Target, an ABM domain-containing protein: MSIVATLELRLRPEKVEAAPAVLDEVLAETRAFAGNLGVEVLTDVEDPTRVTAFERWESLEHDAAYRAWRAGDGNRPALGALLAAPPVLTHWTTTGD

Starting nanobody (VHH), numbered sequentially along the chain: EVQLVESGGGLVQAGGSLRLSCAASGFTSSFPFMGWYRQAPGKQRVVVASIFDTGFEYYPDSVKGRFTISRDNAKNTVYLQMNSLKPEDTAVYYCAKVEDAFGTLVHWGQGTQVTVSS

This is the structural model for those sequences.
Amino acid sequence: MSIVATLELRLRPEKVEAAPAVLDEVLAETRAFAGNLGVEVLTDVEDPTRVTAFERWESLEHDAAYRAWRAGDGNRPALGALLAAPPVLTHWTTTGD
Amino acid sequence: EVQLVESGGGLVQAGGSLRLSCAASGFTSSFPFMGWYRQAPGKQRVVVASIFDTGFEYYPDSVKGRFTISRDNAKNTVYLQMNSLKPEDTAVYYCAKVEDAFGTLVHWGQGTQVTVSS
């Protein structure tokens, strides 16, 4: 059963202008990972430091494989350099599936 | 301070088994990911097993069916059971506590050597 993952990011204020380029590169890898069904990037209408990656995955197993990879071989220090706080990950199912 | 101490490595013949242990202390984060990674000389550190607090386990195809991760939350310890070992499993094995979903903060153990002879 497909799932949604929301990954809430808090950017350092001085990194807001640089963040799109870094996120584009990182999320291209996410979109290419086995089981990813798409990623949308959401920015708060009033606070540009608040960004959420809205990700669709084929299953929780596919999401878990991706996170395990990102912590090892897929680690990208440039992403961590953007953040004021650790990202918050939440998993969802859609009602009506 | 987060500390991770691995044990259980050693020399084993192909086809044999080993069980690795990782005792963890000092954690203050609730992100629910721990795992085992390995690094062969000249290679990148890659995942071989991970476990989430929900009970989901991940294994890459290279070890699926041979390796099993488990957790004892009362002892704050994670285990890796490695069966049907092959020479290509030779590596330093690291326990990891991953603090966030992008791996921007990962606590690593010192590593334990596993050598599989043919």

All structures and outcomes here were predicted computationally, and none was tested by experiment.

The first variant was F102S/T104L, in the binder's CDR3. F102 had rested against target L7, L9 and L79, and T104 against target G80. Following these substitutions, the binder was predicted to bind more strongly, and it became the parent, the design on which further variants were built. S102 kept only target L7, while L104 reached target R70, L79 and P87 and formed a backbone hydrogen bond to N75. The loop may have settled more favorably, though neither substitution was tested alone.

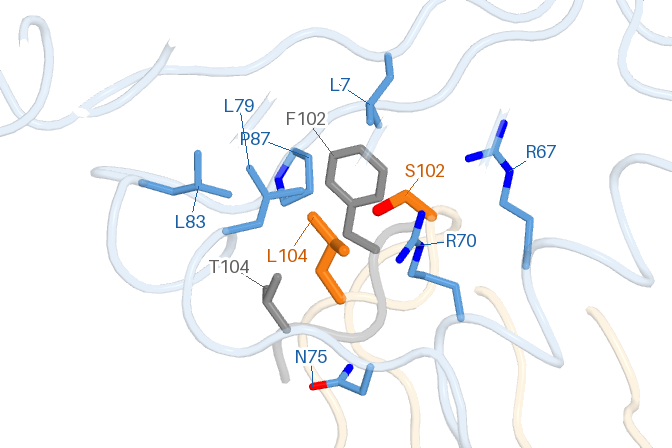
F102S/T104L, with old side chains in gray, new ones in orange and target residues, including L7, R70, L79 and P87, in blue. Throughout, dashed lines are the polar contacts of just the one model drawn; only those that persist from model to model count as bonds in the text.

F56V/Y58A changed CDR2, where F56 lay against target E61 and A64, and Y58 against target A65 and A68. It yielded a binder expected to grip far less firmly than the parent, and was dropped. No reliable pose emerged, so lost aromatic cover of the target helix was only a possible explanation.

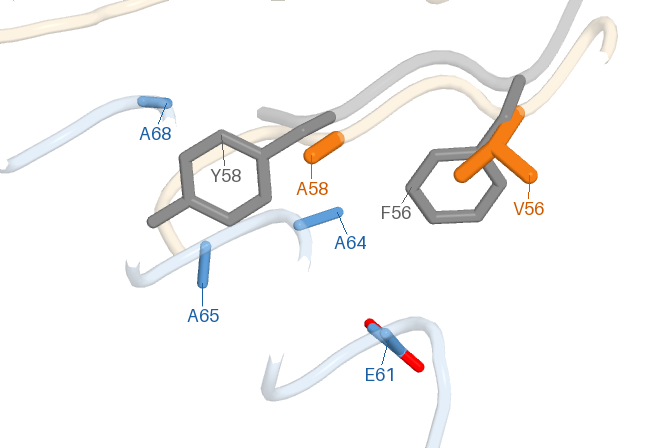
F56V/Y58A beside target E61, A64, A65 and A68.

G103L/L104V replaced a glycine whose backbone hydrogen-bonded to target A71 and N75, and the leucine touching target R70, L79 and P87. When it was introduced, predicted binding was greatly weakened, and the parent was kept. The binder could not be placed with confidence. Glycine allows backbone angles that leucine disfavors, which the loop may have needed.

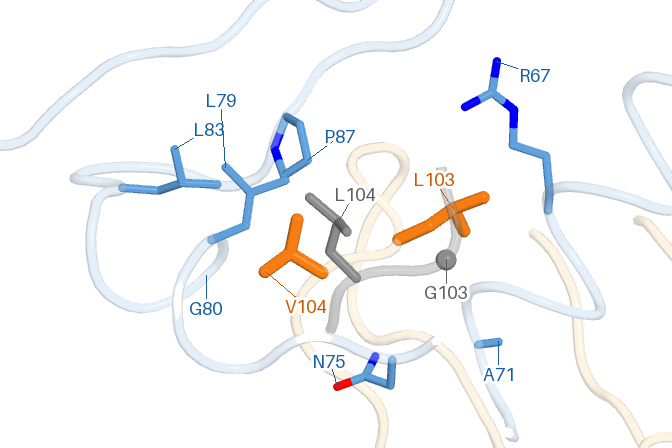
G103L/L104V laid onto the parent's pose, near target A71, N75, L79 and P87.

In A101P/S102M, the old alanine had touched target L89 and the serine target L7. Following this change, the binder was predicted to bind much more strongly and became the parent. P101 met target L7, P87 and L89, and M102 lay among target L7, Y66, R70, L79 and P87, although the backbone hydrogen bonds from G103 to target A71 and from L104 to target N75 were lost. Proline plausibly stiffened the loop while flexible methionine filled a largely hydrophobic pocket.

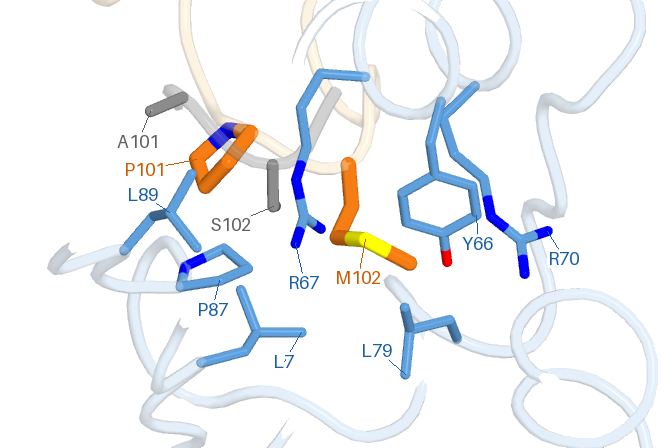
A101P/S102M with target L7, Y66, R70, L79, P87 and L89.

F33Y/P101L altered the CDR1 phenylalanine lying on target R67, A68 and A71, and the proline on target L7, P87 and L89. The resulting binder had a far weaker modelled grip and was discarded. Without a trustworthy pose, the cause stayed open: the added hydroxyl might have crowded the helix, or leucine might have disturbed the loop.

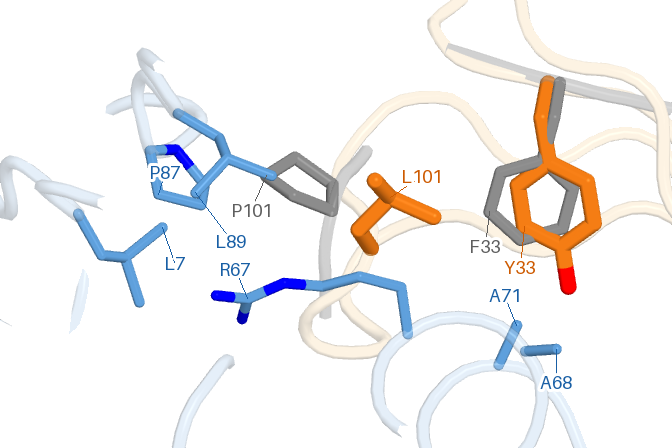
F33Y/P101L with target L7, R67, A68, A71, P87 and L89.

S30D/P32Y/F56L combined two CDR1 positions that had no steady target contact with the CDR2 ring on target E61 and A64. Introducing it improved predicted binding, and all three substitutions passed into the parent. Y32 leaned on target R67 and L89, D30 made no lasting contact, and L56 only grazed target L60 and A64. The tyrosine offered new packing, but its share of the gain was not isolated.

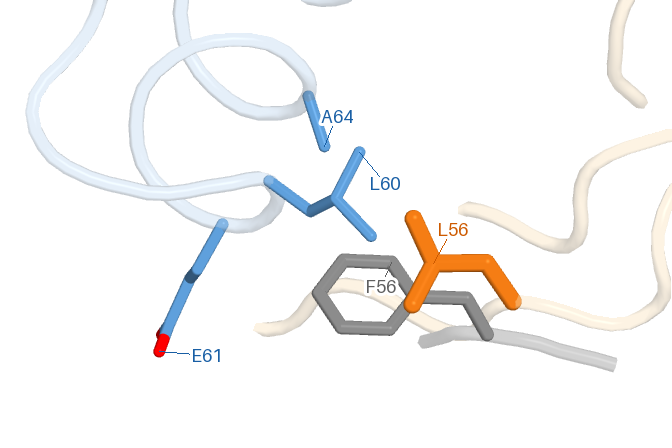
F56L near target L60, E61 and A64.

S50F/Y58E replaced a CDR2 serine that just brushed target A68 and the tyrosine now spanning target E61, A64 and A65. Afterwards the binder was predicted to bind more weakly, so the parent stayed. F50 covered target A64 and A68, but E58 sat close to target E61, whose salt bridge with binder K64 disappeared. Repulsion between the glutamates probably contributed.

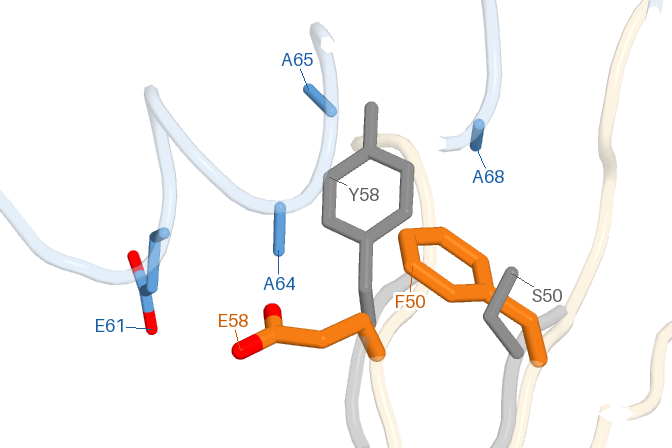
S50F/Y58E beside target E61, A64, A65 and A68.

P101G/M102F exchanged the proline on target L7, P87 and L89 and the methionine in the adjoining pocket. It gave a binder expected to hold less firmly, and was not kept. G101 traded that packing for a backbone hydrogen bond to target R67. F102 touched target L7, V26, R70 and L79 but missed Y66 and P87. A looser loop, a poorly fitting ring or both could have been responsible.

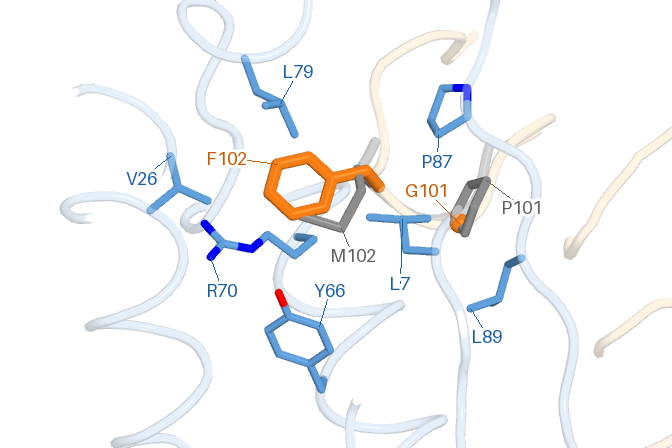
P101G/M102F with target L7, V26, Y66, R70, L79 and P87.

F31Y/L105D changed a CDR1 residue and a CDR3 residue, neither in steady contact with the target. When it was introduced, computed binding was essentially unchanged, and the parent was retained. The new residues made no steady contact either, which probably explained why the extra polarity was tolerated.

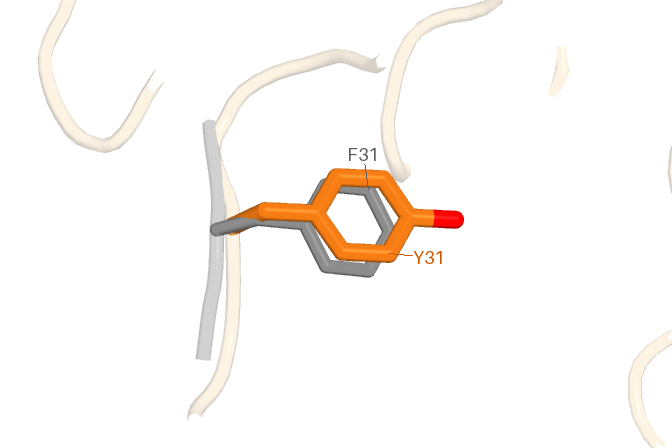
F31Y, with no target residue near enough to be drawn.

Before Y58R/V98A/L104F, Y58 touched target E61, A64 and A65, V98 in CDR3 touched target A71, and L104 touched target L79, G80 and P87. Following the substitutions, predicted binding was far weaker, and they were dropped. R58 formed a salt bridge with target E61 and F104 added target L83, but A98 scarcely reached A71. Binder K64 lost its salt bridge, and binder Q44 its hydrogen bond to target D73. The new contacts apparently did not repay these losses.

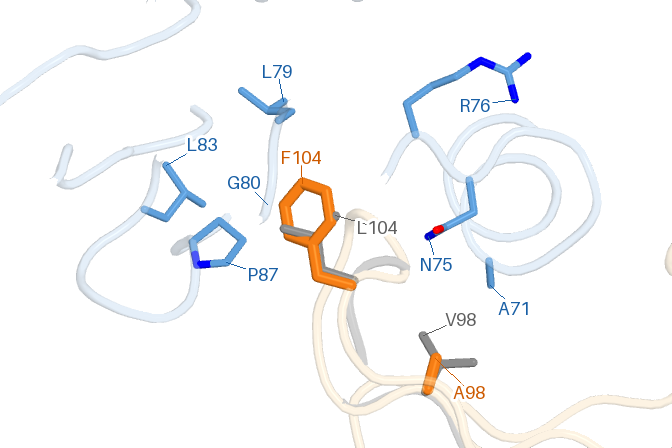
V98A/L104F near target A71, L79, G80, L83 and P87.

E57I/P101A replaced a CDR2 glutamate without steady target contact and the proline on target L7, P87 and L89. This yielded a binder modelled to grip about as firmly as the parent, which stayed in place. A101 kept only target L89, and I57 remained out of contact. Proline's extra packing thus seemed dispensable, unless E57I had masked a loss.

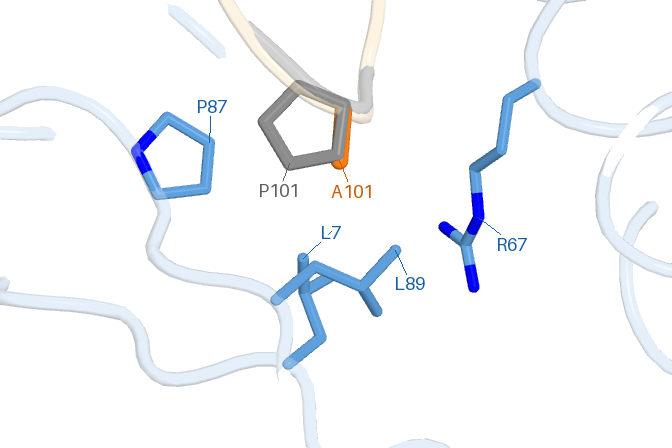
P101A beside target L7, R67, P87 and L89.

Y32G/L104T removed the ring on target R67 and L89 and the leucine on target L79, G80 and P87. Its introduction left predicted binding about the same, and it was not adopted. G32 had no steady contact and T104 lost target L79. Meanwhile, binder Y37 gained target A71 and G72, and binder R45 made a backbone hydrogen bond with target D73, so the framework may have compensated.

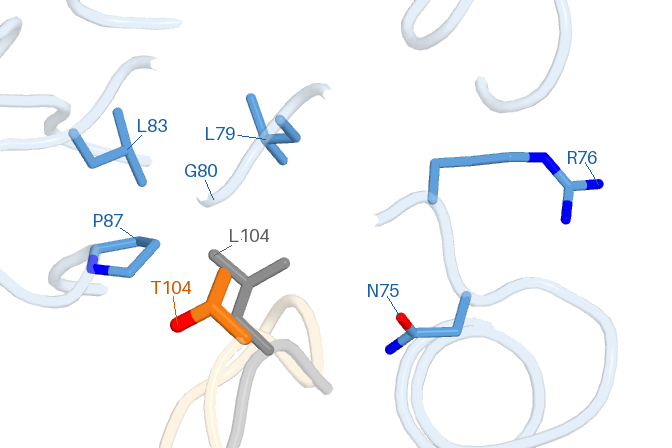
L104T near target N75, L79, G80 and P87.

F31Y/M102F/L104T involved the noncontacting F31, the methionine among target L7, Y66, R70, L79 and P87, and the leucine on target L79, G80 and P87. Following it, the binder was expected to bind much more weakly and was set aside. Y31 stayed out of contact, F102 gained target L9 but lost Y66 and R70, and T104 touched only target G80. Since F31Y and L104T had been tolerated in other combinations, suspicion fell on M102F, alone or together with the smaller residue at 104.

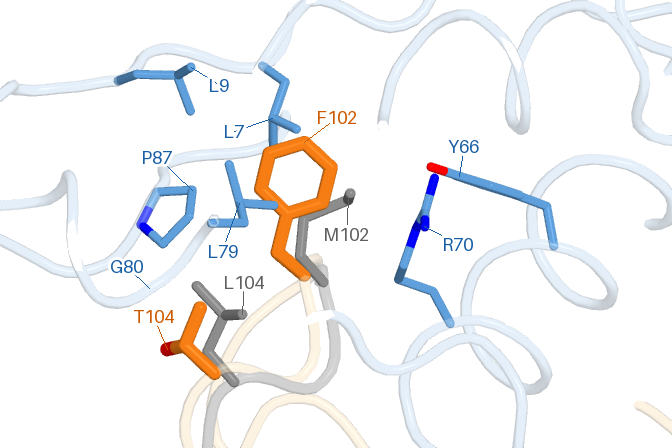
M102F/L104T with target L7, L9, Y66, R70, L79 and G80.

D100M/V106F changed the CDR3 residues resting on target P87 and A71, respectively. It produced a far weaker predicted grip and was not carried forward. M100 touched target P86 and P87, while F106 met target N75 instead of A71. Binder F33, Q44 and P101 also lost contacts, suggesting that the added bulk had shifted the binder.

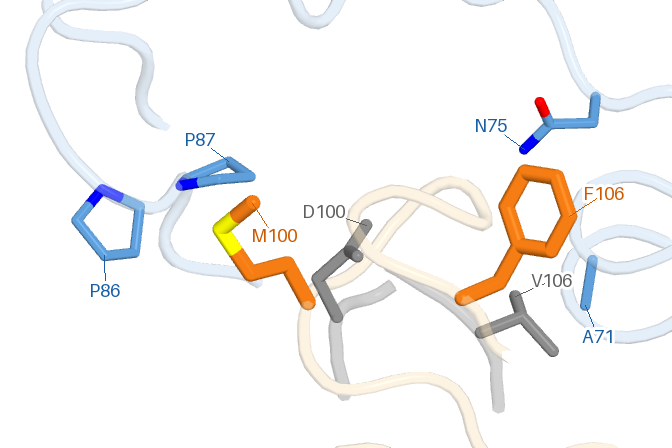
D100M/V106F beside target A71, N75, P86 and P87.

S50N/Y58A replaced the serine skimming target A68 and the tyrosine along target E61, A64 and A65. When it was introduced, modelled binding was weakened, and the parent stood. N50 rested on target A68, but A58 reached only target A64, and the polar links from binder Q44 and K64 were gone. Alanine was probably too short to cover the helix as tyrosine had.

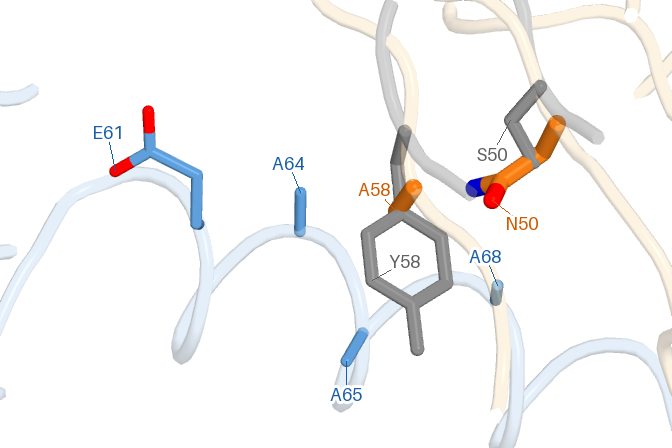
S50N/Y58A near target E61, A64, A65 and A68.

In L56R/P101A, the leucine had lightly touched target L60 and A64, and the proline had lain on target L7, P87 and L89. Following this pair, computed binding was far weaker, and neither was kept. R56 hydrogen-bonded to the backbone of target L60, and A101 again held only target L89. The earlier tolerance of P101A pointed toward the arginine or the combination, but the contacts did not explain so large a drop.

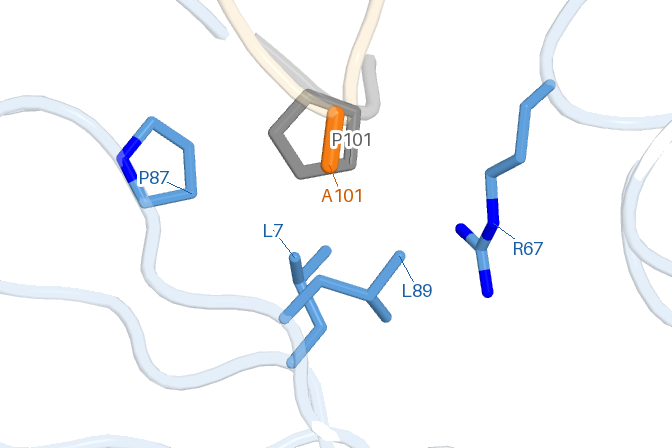
P101A with target L7, R67, P87 and L89.

Y32R/Y58R exchanged the tyrosine on target R67 and L89 and the one on target E61, A64 and A65. It yielded a binder predicted to grip far less firmly, which was discarded. R32 made no steady contact, and R58 kept only target E61. As glycine had been tolerated at 32, lost packing at 58 or a positive charge near target R67 seemed likelier causes than the missing Y32 ring.

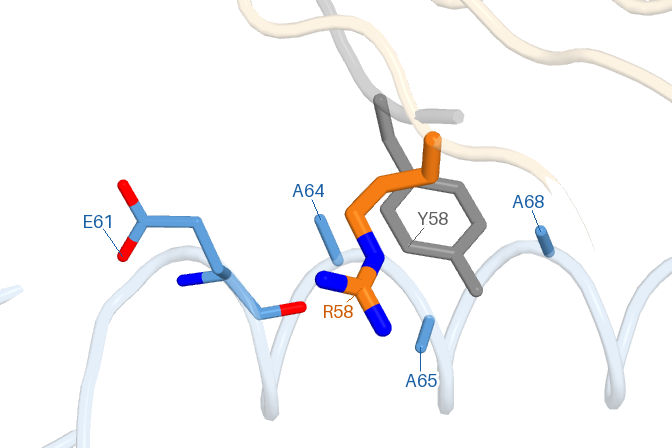
Y58R beside target E61, A64, A65 and A68.

F52I/Y59L/L104P changed CDR2 residues that lay on target A64 and grazed target E61, respectively, plus the leucine on target L79, G80 and P87. Introducing it sharply weakened predicted binding, and the parent remained. No dependable pose was obtained. Proline might have distorted CDR3, but the CDR2 substitutions could equally have contributed.

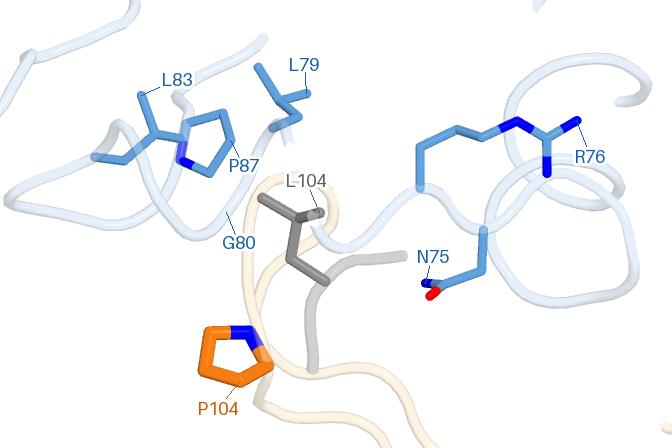
L104P laid onto the parent's pose, near target N75, L79, G80 and P87.

Y58L/D100S/P101Y replaced the tyrosine on target E61, A64 and A65, the aspartate on target P87 and the proline on target L7, P87 and L89. Following these substitutions, the binder was predicted to bind far more weakly and was dropped. L58 kept the tyrosine's partners, but S100 lost contact, Y101 merely brushed target P87 and V88, and binder Q44 and K64 lost their polar links. Tyrosine may have been too large for position 101.

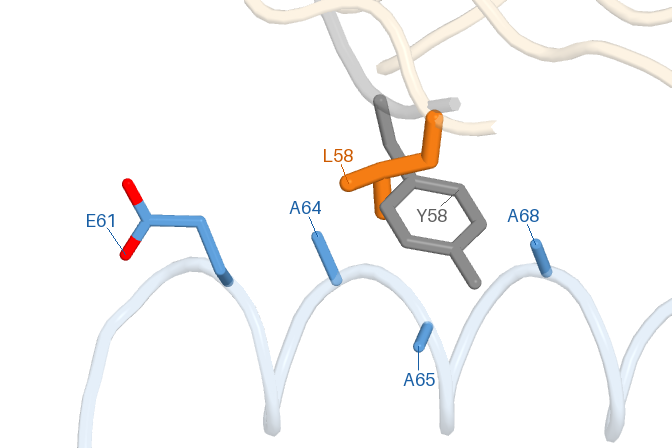
Y58L near target E61, A64, A65 and A68.

The best design overall carried S30D/P32Y/F56L/A101P/F102M/T104L and was predicted to bind far more strongly than the starting nanobody.

Its sequence: EVQLVESGGGLVQAGGSLRLSCAASGFTSDFYFMGWYRQAPGKQRVVVASIFDTGLEYYPDSVKGRFTISRDNAKNTVYLQMNSLKPEDTAVYYCAKVEDPMGLLVHWGQGTQVTVSS

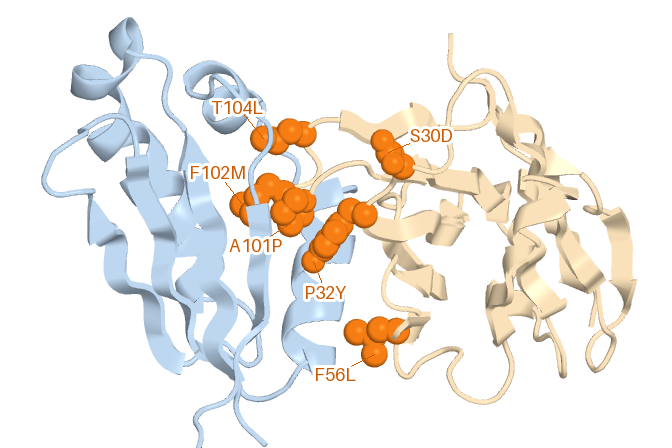
The final complex, with the target in pale blue, the binder in pale orange and side chains that differ from the start as orange spheres.

The predictions favored a binder whose CDR3 filled the largely hydrophobic patch around target L7, Y66, L79, P87 and L89. That meant flexible methionine at 102, a compact residue such as proline or alanine at 101, and glycine at 103, hydrogen-bonded through its backbone to target N75. Leucine suited 104, although threonine was tolerated in one variant that retained M102.

They also favored aromatic binder residues F33, F52 and Y58 over the helix bearing target A64, A65, A68 and A71, with modestly sized valines at 98 and 106 against A71. Polar links came from the framework: Y37 to the backbone of target A68, Q44 to target D73 and K64 to target E61. Binder positions 31, 57 and 105 appeared permissive.

Disfavored variants included all those that replaced Y58, put a large residue at 101, exchanged M102 for phenylalanine, added bulk at 103 or 106, or placed arginine at 32 or 56. Each of these substitutions came with others, so the cautions apply most securely to the combinations tried.